A phenylalanine set between two prolines in a loop is the most distinctive residue of this site on the target, a DUF4326 domain-containing protein from Pseudomonadota.

Target sequence: MRDHTPSSRVQLSRAKGSRLPANTVRCDRSTLFGNPWVPGEPSGLRIPNGSLQGKMDWYPPIPMSEILTPERVVSLHADWLRTGIPFLPAGLSGTDVTRCIDALEELRTAVLERLPALRGQSFACWCKPGSPCHAVTLMEIANG

Starting minibinder: MSVPERIVEAAEKLKAFGFSDDVLEAIWETVKRKNSGASRQRQLELLLEFFEAYVSAHRAYRQ

Co-folded model of the target and the binder:
């Protein structure tokens, strides 16, 4: 893959028969590249349920103690990938905190291991064009 | 302030945000386990980094 071929963010389509463009990977929650932090009312945190290979399955969202904006979930995702420190809601038990940290560290490791091979690829998600999207962070890491 | 003193200060702020002693202990045990080859001083620095990141994140959204 050539260093000067920029990645781009692609919006997924629900249209029947639509296909991903060439050289494009999904980064919605159907893959391990999905953002664990869910914005909106209510906001939530999703933890992987089972294998990180193939189609992803996620536990139901753990409620956040605050409403997360699209901008906030992008920053939380980026901070987590860069530092390894995941933002968790207040009020979890110690057992739940340990489970979440361990599961998210396993996910982070898998994501970071796979991203270099995706240099130059586009990333597709459901976010509207121009809206904040974690795909930007993934592309930055893959191409850095 | 020393690293242990800063950890205590951050922990008190996190408790004010609703983090129980049980949770803070779980975070410390996790830091130790994931960094078992590091010195105790380094483990404490990592714990402080973790606590301060959480304080910062929760303070920004409680305004």
């Amino acid at each position: 893959m050539r260093d000067h071929t920029p990645s781009s963010r692609v919006q997924l389509s629900r249209a029947k028969g639509s296909r991903l463009p060439a050289n494009t990977v999904r980064c919605d929650r159907s893959t391990l590249f999905g953002n664990p932090w869910v914005p909106g009312e209510p906001s939530g945190l999703r933890i992987p349920n089972g294998s990180l290979q193939g189609k992803m399955d996620w536990y139901p969202p753990i409620p956040m103690s605050e409403i997360l904006t699209p901008e906030r979930v992008v920053s939380l995702h980026a901070d987590w990938l860069r530092t390894g420190i995941p933002f968790l809601p207040a009020g979890l038990s110690g057992t739940d905190v340990t489970r979440c940290i361990d599961a998210l560290e396993e996910l982070r490791t898998a994501v970071l291991e796979r991203l270099p091979a995706l240099r130059g690829q586009s990333f597709a998600c459901w976010c509207k064009p121009g809206s904040p999207c974690h795909a930007v962070t993934l592309m930055e890491i893959a191409n850095g | 302030m020393s690293v242990p003193e800063r950890i205590v200060e951050a922990a008190e702020k996190l408790k004010a945000f609703g983090f129980s002693d049980d949770v803070l202990e779980a975070i410390w045990e996790t830091v130790k386990r994931k960094n078992s080859g590091a010195s105790r001083q380094r483990q404490l620095e990592l714990l402080l980094e973790f606590f301060e990141a959480y304080v910062s994140a929760h303070r920004a959204y409680r305004q």

That phenylalanine is F87. The binder's third helix lay against its loop, while the second helix ran along the target from S93 to E105. Binder numbering ends at 63, and every target residue mentioned here has a higher number. All structures and outcomes were computed, with nothing measured at the bench.

## Mutant 1: Y61V

The thing to know about Y61V is that it greatly strengthened the predicted interaction. Near the end of helix 3, the tyrosine had rested against target E66 and R72. Valine kept both and added L68 and F87, while binder H58 gained E66 and P89. The compact, branched side chain probably let the helix settle closer. This mutant became the current lead.

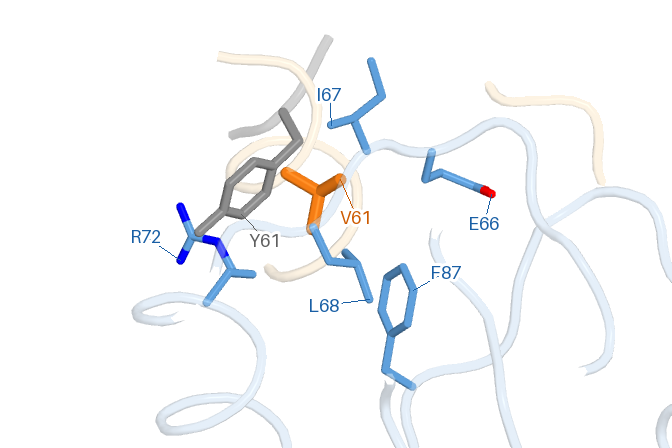
Y61V, with the old side chain gray, the new one orange, and target E66, L68, R72 and F87 blue. These views use one predicted model apiece and draw its polar contacts as dashes; the text counts only contacts that most of the models share.

## Mutant 2: H58Y

With H58Y installed, the design was an inferior binder in the prediction. This helix 3 histidine had touched target E66, F87 and P89 and hydrogen-bonded to the L88 backbone. Tyrosine lost P89 and bonded to the A90 backbone instead, suggesting that the longer ring overreached. Histidine stayed.

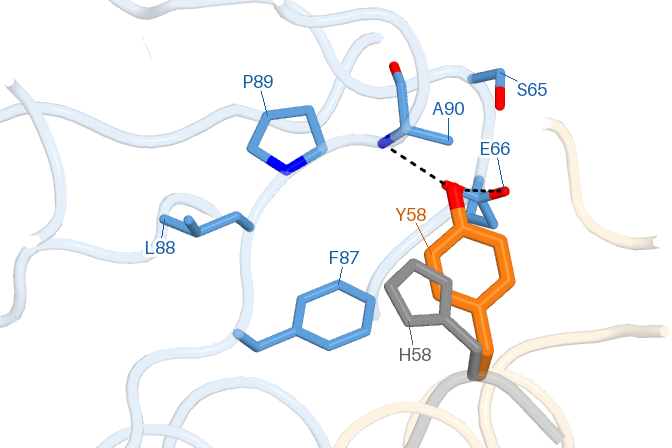
H58Y beside target E66 and the loop from F87 to A90.

## Mutant 3: F19M

The way I see it, F19M was a large loss for predicted binding. From a binder loop, F19 had leaned on target A90. The methionine mutant could not be placed reliably, so I can only guess that the rigid ring steadied the contact or the binder's fold.

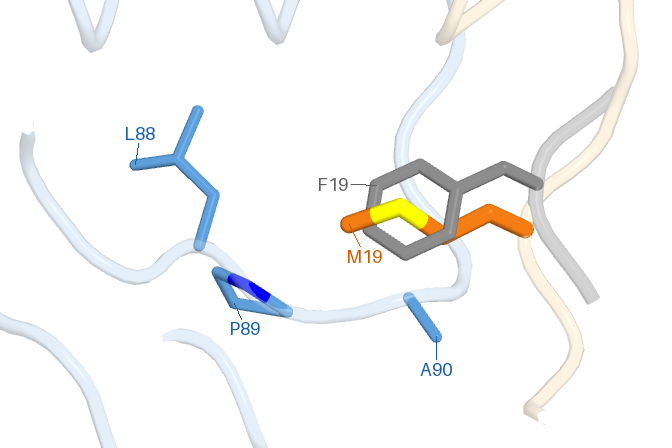
F19M near target L88, P89 and A90.

## Mutant 4: I27V

I27V sharply weakened the modelled interaction. On helix 2, isoleucine had only grazed target V97 and I101, and valine reached just V97. Farther away, binder H58 lost its hold on E66, L88 and P89, so removing one methyl group may have changed how both helices sat.

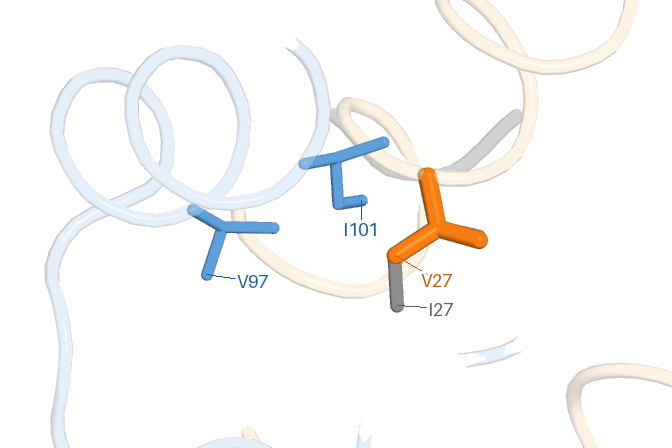
I27V opposite target V97 and I101.

## Mutant 5: V23N

With V23N in place, the binder was predicted to be about equivalent. Valine on helix 2 had contacted target S93 and V97. Asparagine kept V97 and hydrogen-bonded to the L92 backbone, while binder D22 lost its bond to G94. The exchanges apparently balanced, and the current lead kept valine.

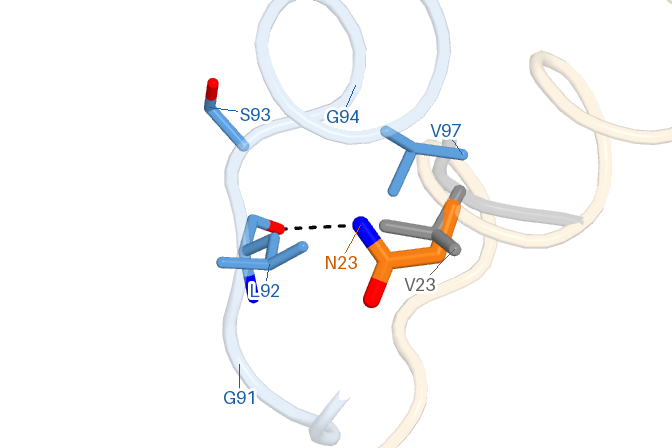
V23N alongside target L92, S93, G94 and V97.

## Mutant 6: A60Y

I read A60Y as a heavy loss for computed binding. The alanine backbone, on helix 3, had hydrogen-bonded to target R72, whereas tyrosine found no lasting contact. R72 returned to the binder's A57 backbone, and H58 and V61 gave up much of the packing that had come with Y61V. The bulky ring seemingly undid that closer seating.

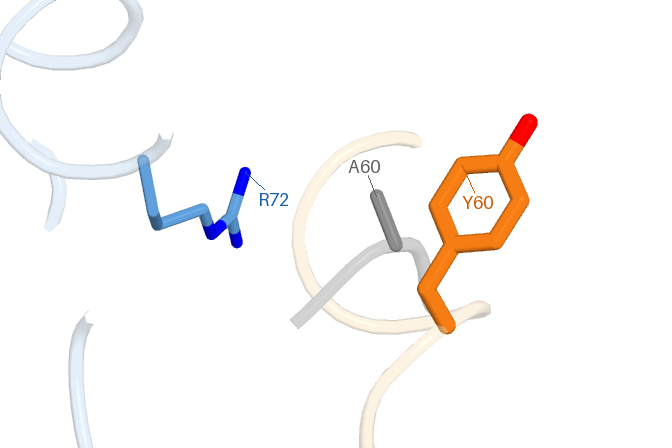
A60Y next to target R72.

## Mutant 7: A26E

The main point about A26E is that it greatly weakened the predicted interaction. Alanine on helix 2 had sat against target G94. Glutamate kept that contact and added packing and a hydrogen bond with T98. Binder D22 lost its bond to G94, but V23N had tolerated that loss, so the contacts explain little. Confining a charge there may have been costly.

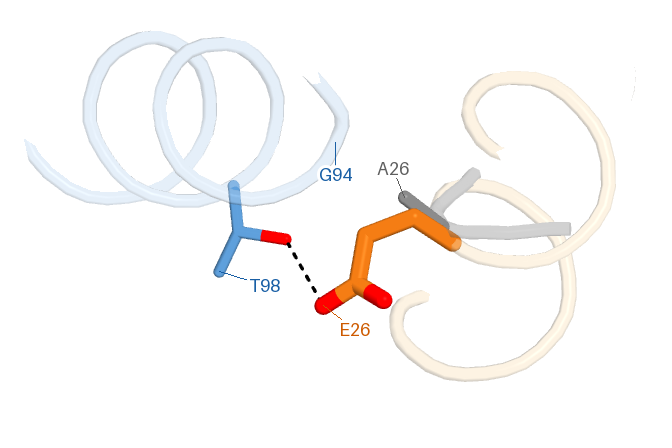
A26E facing target G94 and T98.

## Mutant 8: E49L

With E49L installed, the binder came out roughly equivalent in the model. The helix 3 glutamate had packed against target I85, which leucine merely brushed. A greasier side chain thus bought no better fit to this hydrophobic neighbor, and the edit was not carried forward.

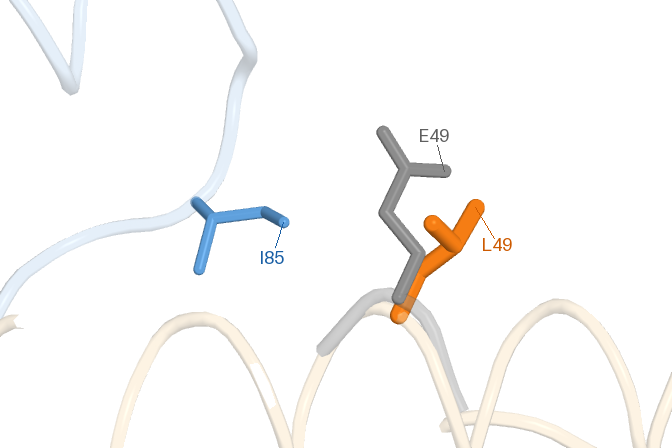
E49L beside target I85.

## Mutant 9: T30K

To my eye, T30K was a major loss for predicted binding. Threonine on helix 2 had lightly touched target T98, I101 and D102. Lysine might seem a natural partner for D102, but the mutant gave no trustworthy complex. Perhaps the space was too tight for a long, charged side chain.

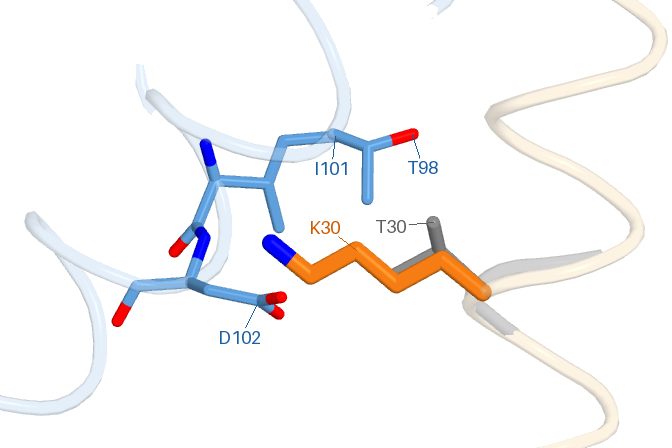
T30K laid onto the current lead's pose, with target T98, I101 and D102.

## Mutant 10: A57M

A57M strengthened the modelled interaction. Alanine on helix 3 had reached only target F87, while methionine touched L76 as well. Its flexible, nonpolar chain probably filled hydrophobic space that a methyl group left open. The edit joined Y61V in the current lead.

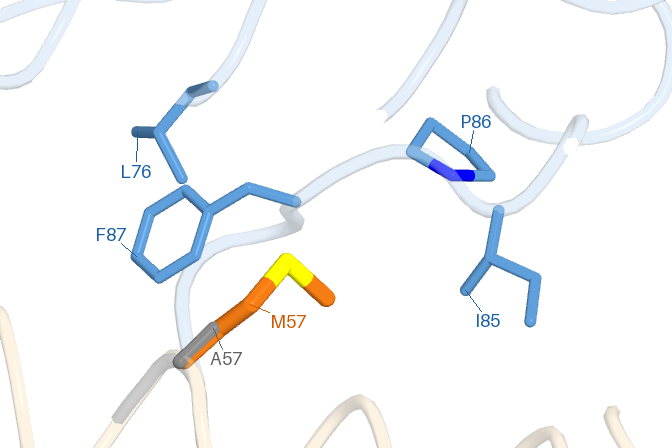
A57M among target L76, I85, P86 and F87.

## Mutant 11: R33H

With R33H installed, the design was a far inferior binder by prediction. Arginine on helix 2 had formed a salt bridge with target D102. Histidine made no consistent contact, presumably because it is shorter and mostly uncharged at neutral pH.

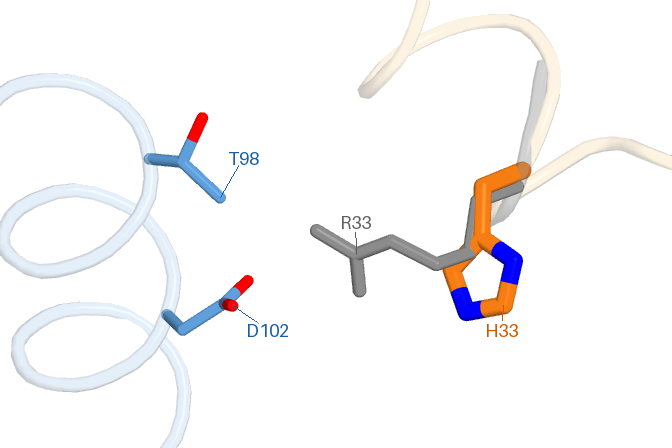
R33H opposite target T98 and D102.

## Mutant 12: H58M

As I see it, H58M was a loss for computed binding. In the current lead, histidine touched target E66, F87, P89 and A90 and bonded to the L88 backbone. Methionine retained only F87, and binder M57 slipped off L76. A flexible chain apparently could not replace a flat, hydrogen-bonding ring.

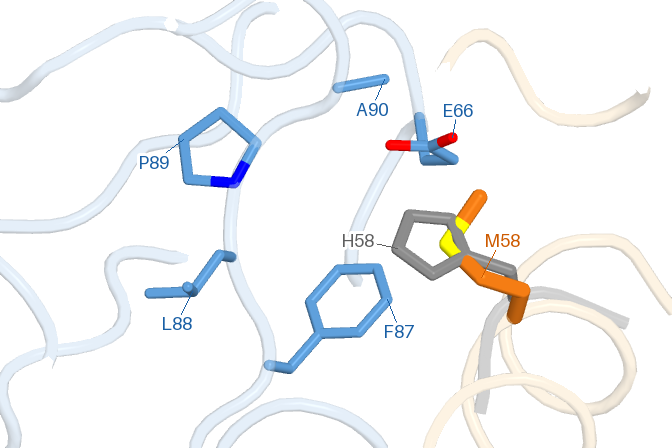
H58M with target E66, F87, L88, P89 and A90.

## Mutant 13: R62K

The thing to know about R62K is that it severely weakened the predicted interaction. Like arginine, lysine formed a salt bridge from the end of helix 3 to target E66. However, binder H58 lost E66, and A60 and V61 both lost R72. I infer that arginine's reach and shape helped position the helix, which charge alone could not do.

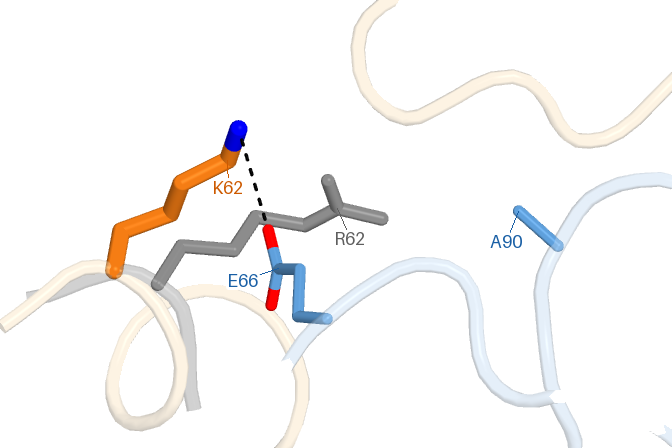
R62K near target E66 and A90.

## Mutant 14: R62M

Carrying R62M, the binder was predicted to be much inferior. Neutral methionine gave up the salt bridge to target E66 and found no stable replacement. As with lysine, binder H58 left E66 and the M57 backbone picked up R72, again suggesting a shifted helix end.

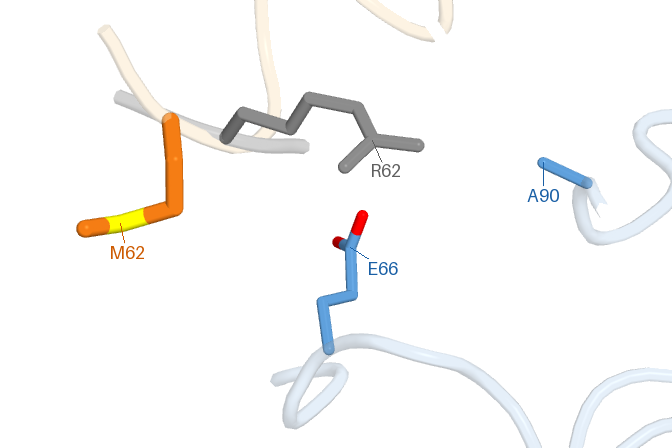
R62M with target E66 and A90.

## Mutant 15: H58Y

I count H58Y, now alongside M57, as a loss for modelled binding. This time tyrosine kept the bond to the target L88 backbone and added one to A90, but it lost E66 and P89, and binder M57 lost L76. Every replacement at position 58 surrendered P89, so that packing may have mattered more than an extra hydrogen bond.

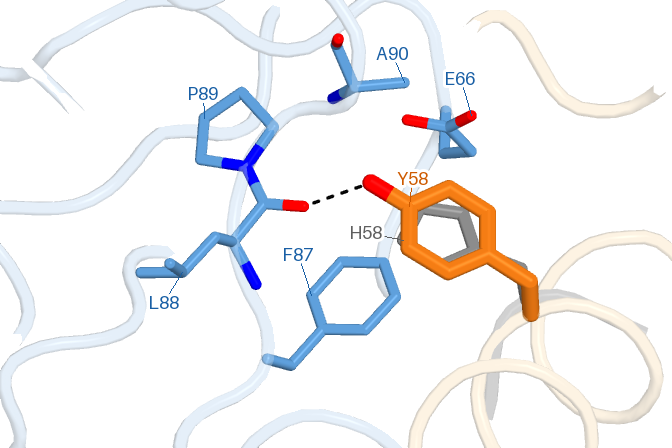
H58Y against target E66, F87, L88, P89 and A90.

## Mutant 16: Y54N

Y54N strengthened the predicted interaction. The helix 3 tyrosine had lain against target I85, P86 and L88 and hydrogen-bonded to the P86 backbone. Asparagine shed that packing but bonded to the backbones of both P86 and L88. Binder F19, T30 and K34 gained packing with L88, I101 and D102, respectively. A short amide suits an exposed backbone and may have let the binder draw closer. The edit was kept.

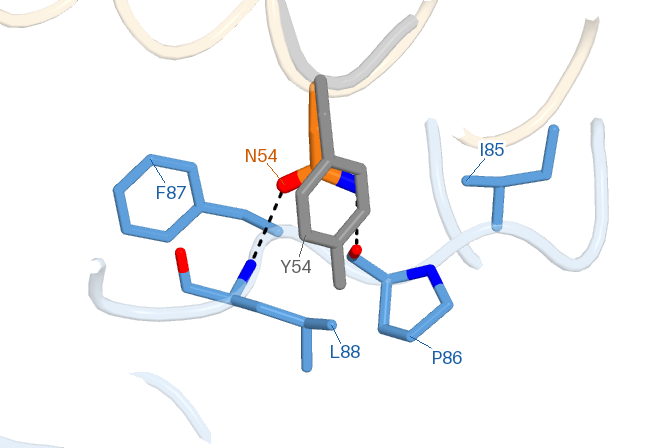
Y54N beside target I85, P86, F87 and L88.

## The resulting design

The best design overall combined Y61V, A57M and Y54N. Its complex was confidently modelled, and its predicted binding was far better than that of the start.

Final sequence: MSVPERIVEAAEKLKAFGFSDDVLEAIWETVKRKNSGASRQRQLELLLEFFEANVSMHRAVRQ

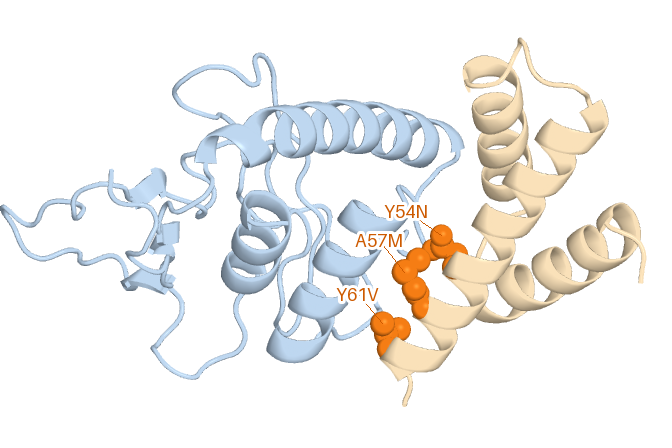
The whole final complex, with the target pale blue, the binder pale orange, and the side chains changed from the start as orange spheres.

## What this target wants

The predictions favor a binder whose third helix fits closely against the target loop from I85 to A90. Asparagine at binder position 54 and histidine at 58 bond to that loop's backbone. Methionine at 57 and valine at 61 supply nonpolar packing around target F87, reaching L76 and L68, while binder F50 spans the loop and target I101. At the flanks, the predictions favor arginines at 33 and 62 to meet target D102 and E66.

They also favor keeping the binder's F19 and I27, and small side chains at 26, 30 and 60. Positions 23 and 49 each tolerated the one change of polarity tried. The things to avoid are long charged residues at 26 or 30, tyrosine in place of the smaller residues at 54, 58, 60 or 61, and the assumption that a conservative swap such as I27V or R62K is harmless.